# Editing a minibinder against a phage portal protein

The target is a phage portal protein from Desulfosporosinus sp. BRH_c37, possibly a single domain of it: MSIDTISIDLSTIWYILEEGLDERESVPMRIAIEAEVESFLSEVFSILNKFPKGLYIPRRTNSEDKTLNFQIKTGLNHHLIREELLSLTISNYSYTDRDRDLKRKGELWLFGKLLNPPLIDEITEVYIKLKIQQGRVICLLSFHPSEYDVRYPYAGD

The starting binder has 66 residues: SRYRERFRGLSQEELREEFLRYLEENRGKISEEQYQFLLIILDEFSDEAIDIYHLFEIGDEYIEEN

Structure prediction before any mutation:
Amino acid sequence: MSIDTISIDLSTIWYILEEGLDERESVPMRIAIEAEVESFLSEVFSILNKFPKGLYIPRRTNSEDKTLNFQIKTGLNHHLIREELLSLTISNYSYTDRDRDLKRKGELWLFGKLLNPPLIDEITEVYIKLKIQQGRVICLLSFHPSEYDVRYPYAGD
Amino acid sequence: SRYRERFRGLSQEELREEFLRYLEENRGKISEEQYQFLLIILDEFSDEAIDIYHLFEIGDEYIEEN
């Protein structure tokens, strides 16, 4: 009955029909080509270098803030996280997704990275979710331990 | 933070209005880049409850830097 409830389902169905994907395997995500990932990372680096405080790490009031919890546990601060983002390569790339949780234009860019001692106490695979807003702000939507294995389509074996 | 006590009981919408007032009152004390950064954040998270008191803290840091 609800058209608003169906909107995500219609989007998924449309994607399936356009791409020829099986409904059972359909997900609202894609794997960007290497050139796209390189372009995205180049833009991230440009913003971070041009606007020294162009990185925003949200603090949430109505839900668990996994990134804040991780920062508290490890001592990672804004500067250290910025440096980790500047070190990202295409080998860290995982996938690109629609912003389902935020009802916003633009795409979410997902990366994974192993952090090692002495930066943190134990080796941790960190899940990184980024969005560029208006060419000026890097919104770091997630920077916390992955809950599932992260796939890396462009990592060399 | 002094803002939590000052604005106790305000809704998220009311608190956003107070932050916008704060930005305009301090317009001459922060750079255009700093001002636009905070406005972009408010726009991006207009549907979502973020910690506005954290934005006041960022604004105060900007004022101290300048």

The site on the target includes loop residues Phe51, Lys53 to Asn62 and Arg104, alongside strand residues between Lys131 and Leu141. All structures and effects here come from a structural model, so they are plausible but untested predictions.

Each round edits the template, the best binder so far, and is compared with it. Edits are discarded unless the template is said to change.

## Round 1

Problem: What do E33Q, E44G and E65A do together?

Solution: They are predicted to be harmful, and the binder's placement becomes uncertain. In the template, Glu33 rests on target Phe51, Glu44 forms salt bridges with target Arg104 and Lys131, and Glu65 pairs with target Lys53. Losing three negative charges at this basic site may be responsible.

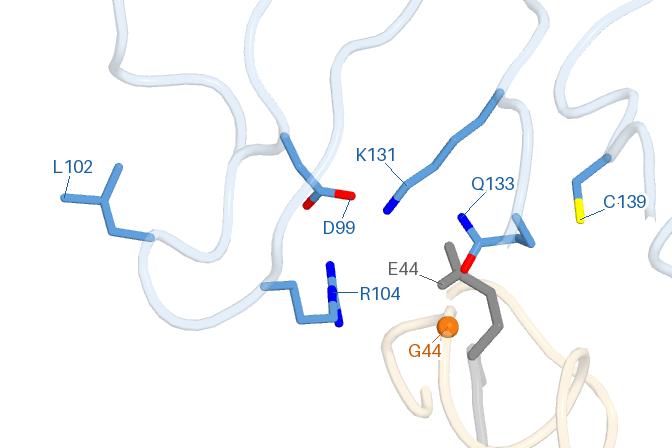
E44G near target Arg104, Lys131 and Gln133, with the old side chain gray, the new orange and target residues blue. Dashes in these pictures mark polar contacts in a single prediction; a bond that most other predictions lack is treated as absent in the text.

## Round 2

Problem: How does I41A, in helix 3, fare?

Solution: Predicted binding is much weaker, with no reliable docking. Ile41 lies against target Tyr56, and alanine probably offers that ring too little nonpolar surface.

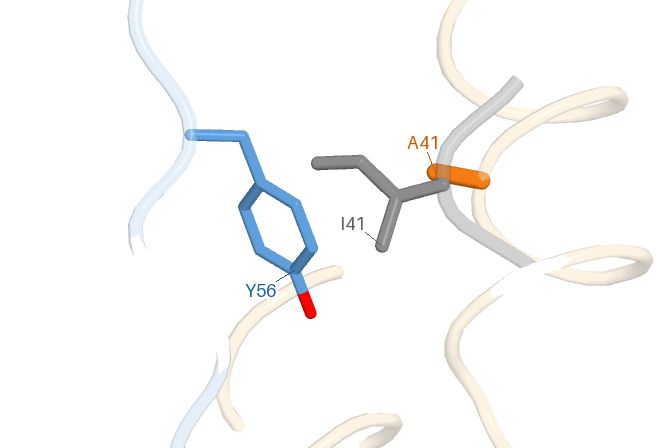
I41A beside target Tyr56.

## Round 3

Problem: What follows from I50M, in the loop after helix 3?

Solution: The variant greatly underperforms in silico and finds no clear position. Ile50 only grazes target Tyr56, Arg59 and Thr61, so contacts explain little. Its branched side chain may brace the loop.

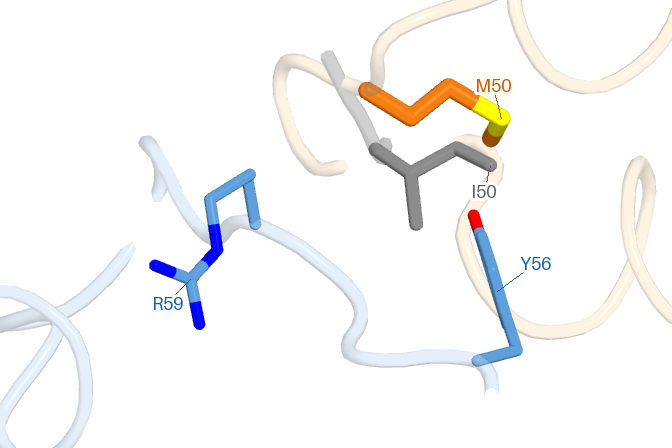
I50M with target Tyr56 and Arg59.

## Round 4

Problem: What is the effect of H54F, in helix 4?

Solution: It is predicted to be strongly deleterious, leaving the complex poorly defined. His54 leans on target Arg59, which may suit its small polar ring better than a larger nonpolar one.

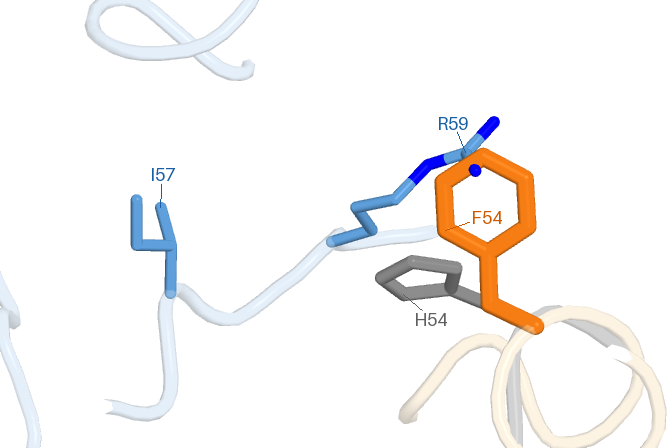
H54F, overlaid on the template's pose, near target Ile57 and Arg59.

## Round 5

Problem: How do the loop edits D47E and A49L perform?

Solution: Predicted binding is far weaker, and no dependable arrangement emerges. Asp47 brushes target Arg104, while Ala49 touches target Asn62 and hydrogen-bonds through its backbone to target Thr61. Leucine may crowd this close approach, though it is not tested alone.

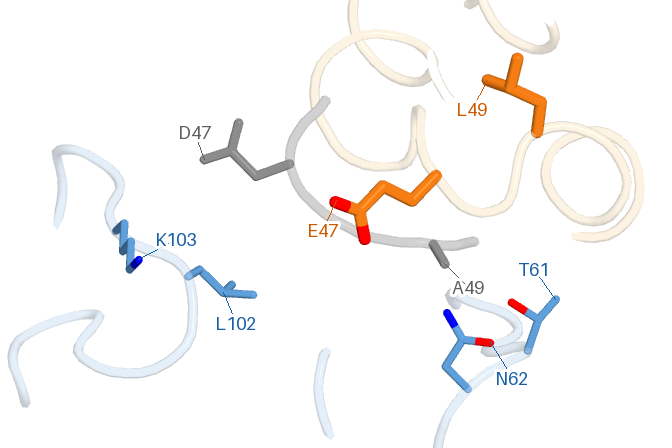
A49L and D47E, overlaid on the template's pose, near target Thr61, Asn62 and Lys103.

## Round 6

Problem: What happens with E33Q, F45W and D47T?

Solution: The trio is predicted to be very harmful, and docking is unresolved. Phe45 nestles among target Tyr56, Pro58, Cys139 and Leu141, where tryptophan may be too large. The other edits remove charges near target Phe51 and Arg104 and could also contribute.

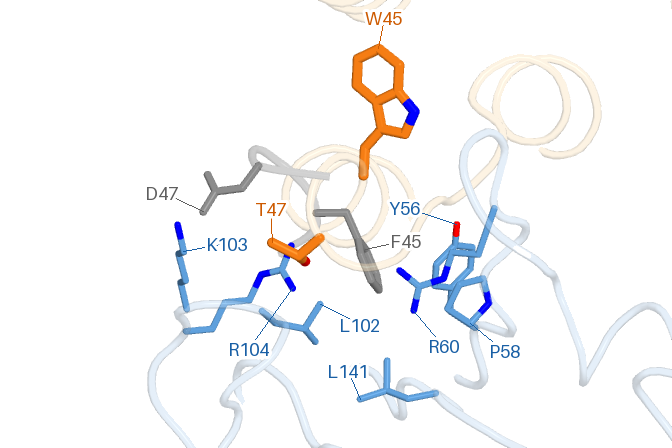
F45W and D47T, overlaid on the template's pose, near target Tyr56, Pro58, Arg104 and Leu141.

## Round 7

Problem: How do F37I, H54E and E65Q compare with the template?

Solution: They underperform in silico, without a trustworthy placement. The edits replace a ring covering target Gly54, Leu55, Tyr56 and Val137, the histidine on target Arg59, and a salt bridge to target Lys53. Any of these could matter.

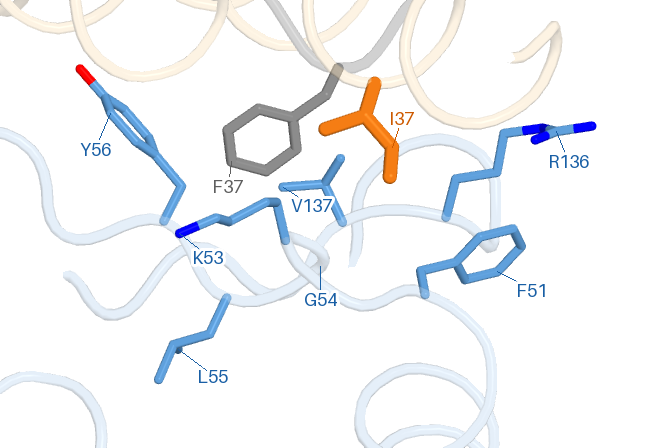
F37I among target Gly54, Leu55, Tyr56 and Val137.

## Round 8

Problem: What comes of E33D, Q36I and Y62W?

Solution: They are predicted to be beneficial, and this variant becomes the template. Asp33 keeps the contact with target Phe51. Ile36 and Trp62 settle against target Arg136 and Lys53 respectively, which their predecessors only skimmed. Nonpolar contact with those long side chains may help, but no edit can be credited individually.

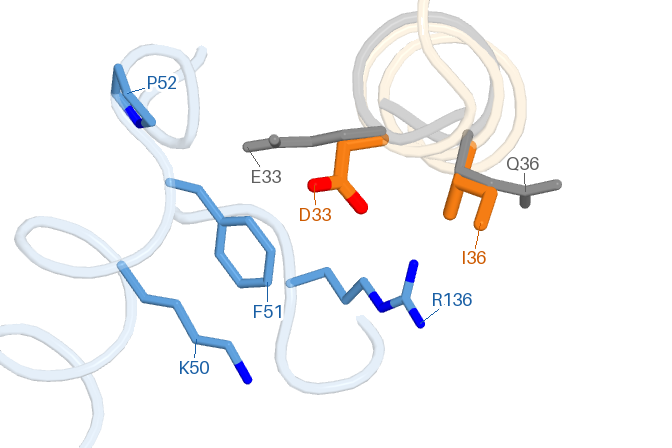
E33D and Q36I near target Phe51 and Arg136.

## Round 9

Problem: What results from I50M with L55D?

Solution: Predicted binding is much weaker, and the model cannot place the binder reliably. Aspartate puts a charge where binder Leu55 meets target Tyr56, probably a poor match. However, I50M was already costly alone in round 3.

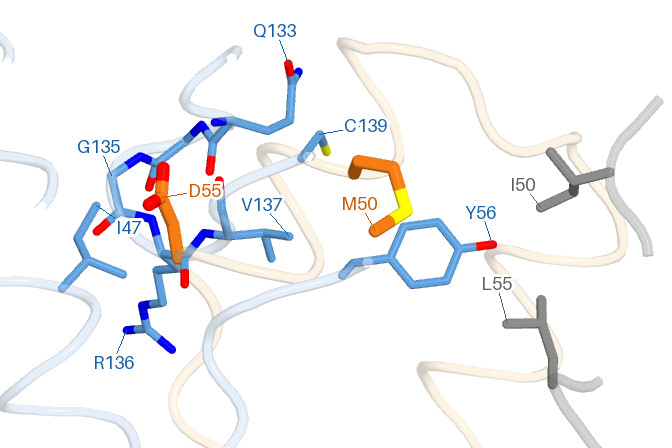
I50M and L55D, overlaid on the template's pose, with target Tyr56 and Val137.

## Round 10

Problem: How do I41F and F45Y fare in helix 3?

Solution: They underperform badly in silico, with no settled complex. Both original residues contact target Tyr56. A new ring at 41 may crowd it, and a hydroxyl at 45 may suit the nonpolar surroundings poorly.

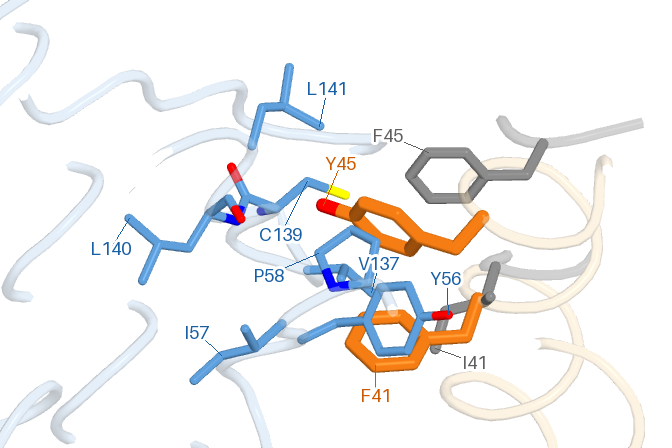
F45Y and I41F, overlaid on the template's pose, near target Tyr56, Pro58 and Leu141.

## Round 11

Problem: What about I41V, D43F and F45Y?

Solution: The set is predicted to be highly deleterious, and the binding geometry is unclear. Valine shortens the side chain facing target Tyr56, and phenylalanine replaces an aspartate lightly touching target Gln134. F45Y recurs, making it a suspect, though it is never isolated.

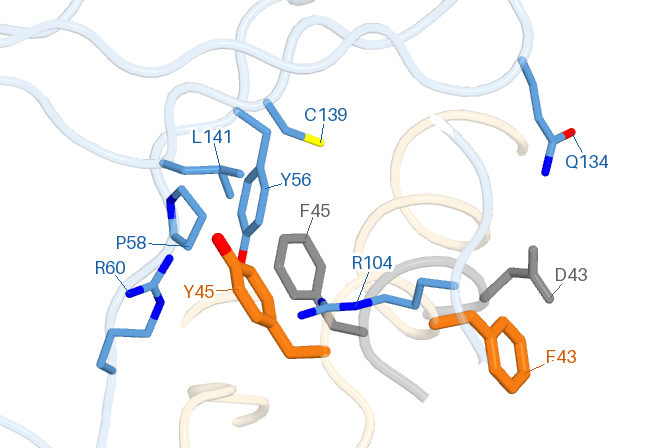
F45Y and D43F, overlaid on the template's pose, near target Tyr56, Pro58 and Gln134.

## Round 12

Problem: What does H54E do alone?

Solution: Predicted binding is far weaker, without a convincing docked structure. Although glutamate could attract target Arg59, neither it nor phenylalanine substitutes well for His54. The histidine's combination of shape and polarity may be what counts.

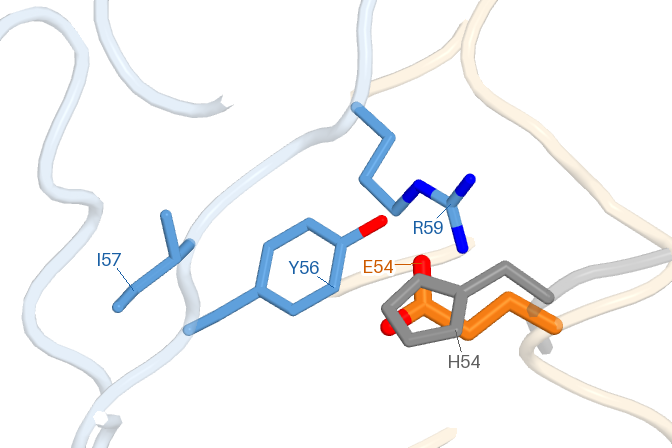
H54E beside target Tyr56, Ile57 and Arg59.

## Round 13

Problem: How does Q34E, in helix 3, perform?

Solution: It outperforms the template in silico and replaces it. Gln34 had no steady partner, whereas Glu34 forms a salt bridge with target Lys53, the likely source of the gain. Binder Phe37 also reaches target Arg136, while Ala49 loses a backbone-to-backbone hydrogen bond with target Thr61.

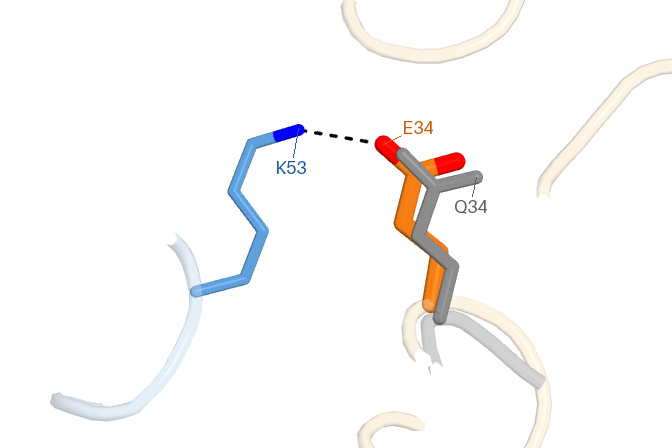
Q34E with target Lys53.

## Round 14

Problem: What is the combined effect of F37L, I41L and E44S?

Solution: They are predicted to be very harmful, and the binder shifts. Leu37 loses the ring's contacts with target Gly54, Leu55 and Tyr56. Ser44 still hydrogen-bonds to target Gln133 but gives up the salt bridge to target Lys131. Leu41 keeps target Tyr56 and Val137.

Binder Asp51 also loses its backbone bond to target Arg59. New contacts from binder Ile50 and His54 to target Tyr56 apparently do not compensate.

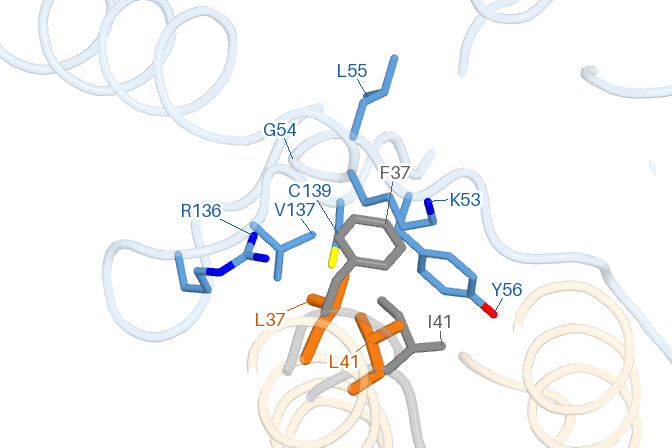
F37L and I41L near target Gly54, Leu55, Tyr56 and Val137.

## Round 15

Problem: What follows from L42I and S46K?

Solution: The pair is predicted to be helpful and enters the template. Neither position touches the target steadily, before or after, so any effect is presumably indirect. Binder Ala49 regains its backbone-to-backbone bond with target Thr61, while Asp43 loses a hydrogen bond to target Gln134.

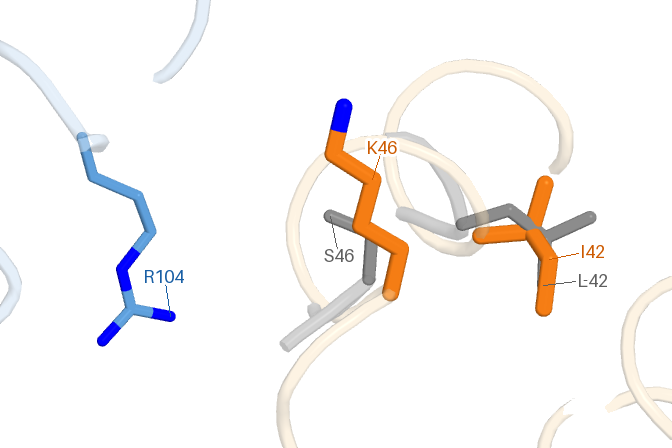
S46K and L42I, shown with target Arg104.

## Round 16

Problem: How do A49P and H54E fare together?

Solution: Predicted binding is weaker. Pro49 still touches target Asn62 and keeps one hydrogen bond to target Thr61, but loses the backbone-to-backbone one, consistent with proline lacking an amide hydrogen. Glu54 rests on target Arg59 without a salt bridge. Either edit could contribute.

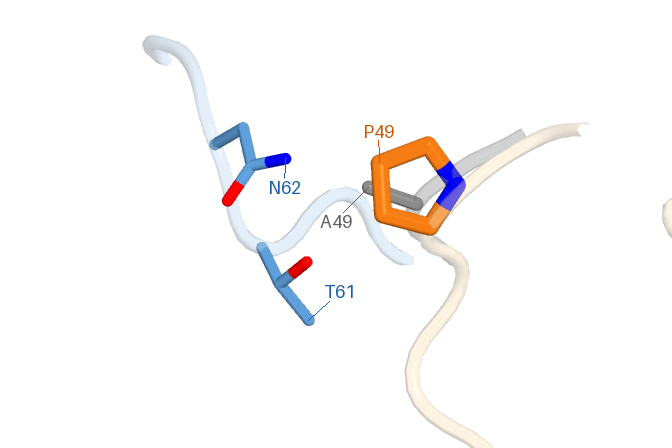
A49P beside target Thr61 and Asn62.

## The resulting design

The best design, from round 15, carries E33D, Q34E, Q36I, L42I, S46K and Y62W. It far outperforms the starting binder in silico, with a confidently modelled interface.

Its sequence is: SRYRERFRGLSQEELREEFLRYLEENRGKISEDEYIFLLIIIDEFKDEAIDIYHLFEIGDEWIEEN

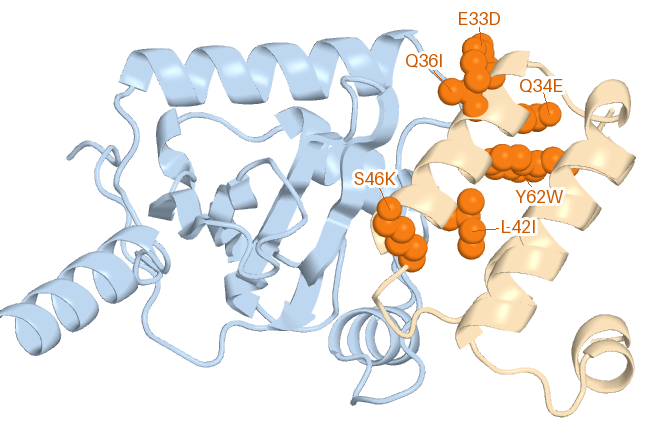
The final complex, with the target pale blue, the binder pale orange and side chains that differ from the start as orange spheres.

## What this target wants

The predictions favor a nonpolar core of binder Phe37, Ile41, Phe45 and Leu55 around target Tyr56. Every variant altering these residues, whether to larger or smaller side chains, underperforms, although only I41A is tested alone.

Around that core, they favor acids facing the target's basic residues. Binder Glu34 and Glu65 pair with target Lys53, which binder Trp62 also contacts. Binder Glu44 pairs with target Lys131, and binder Glu48 with target Arg60 and Arg104.

They also favor keeping binder Ile50 and His54, along with the backbone bonds from binder Ala49 and Asp51 to target Thr61 and Arg59. On this evidence, avoid resizing the core, removing salt bridges, putting leucine or proline at binder position 49, or assuming that an acid will help beside every arginine.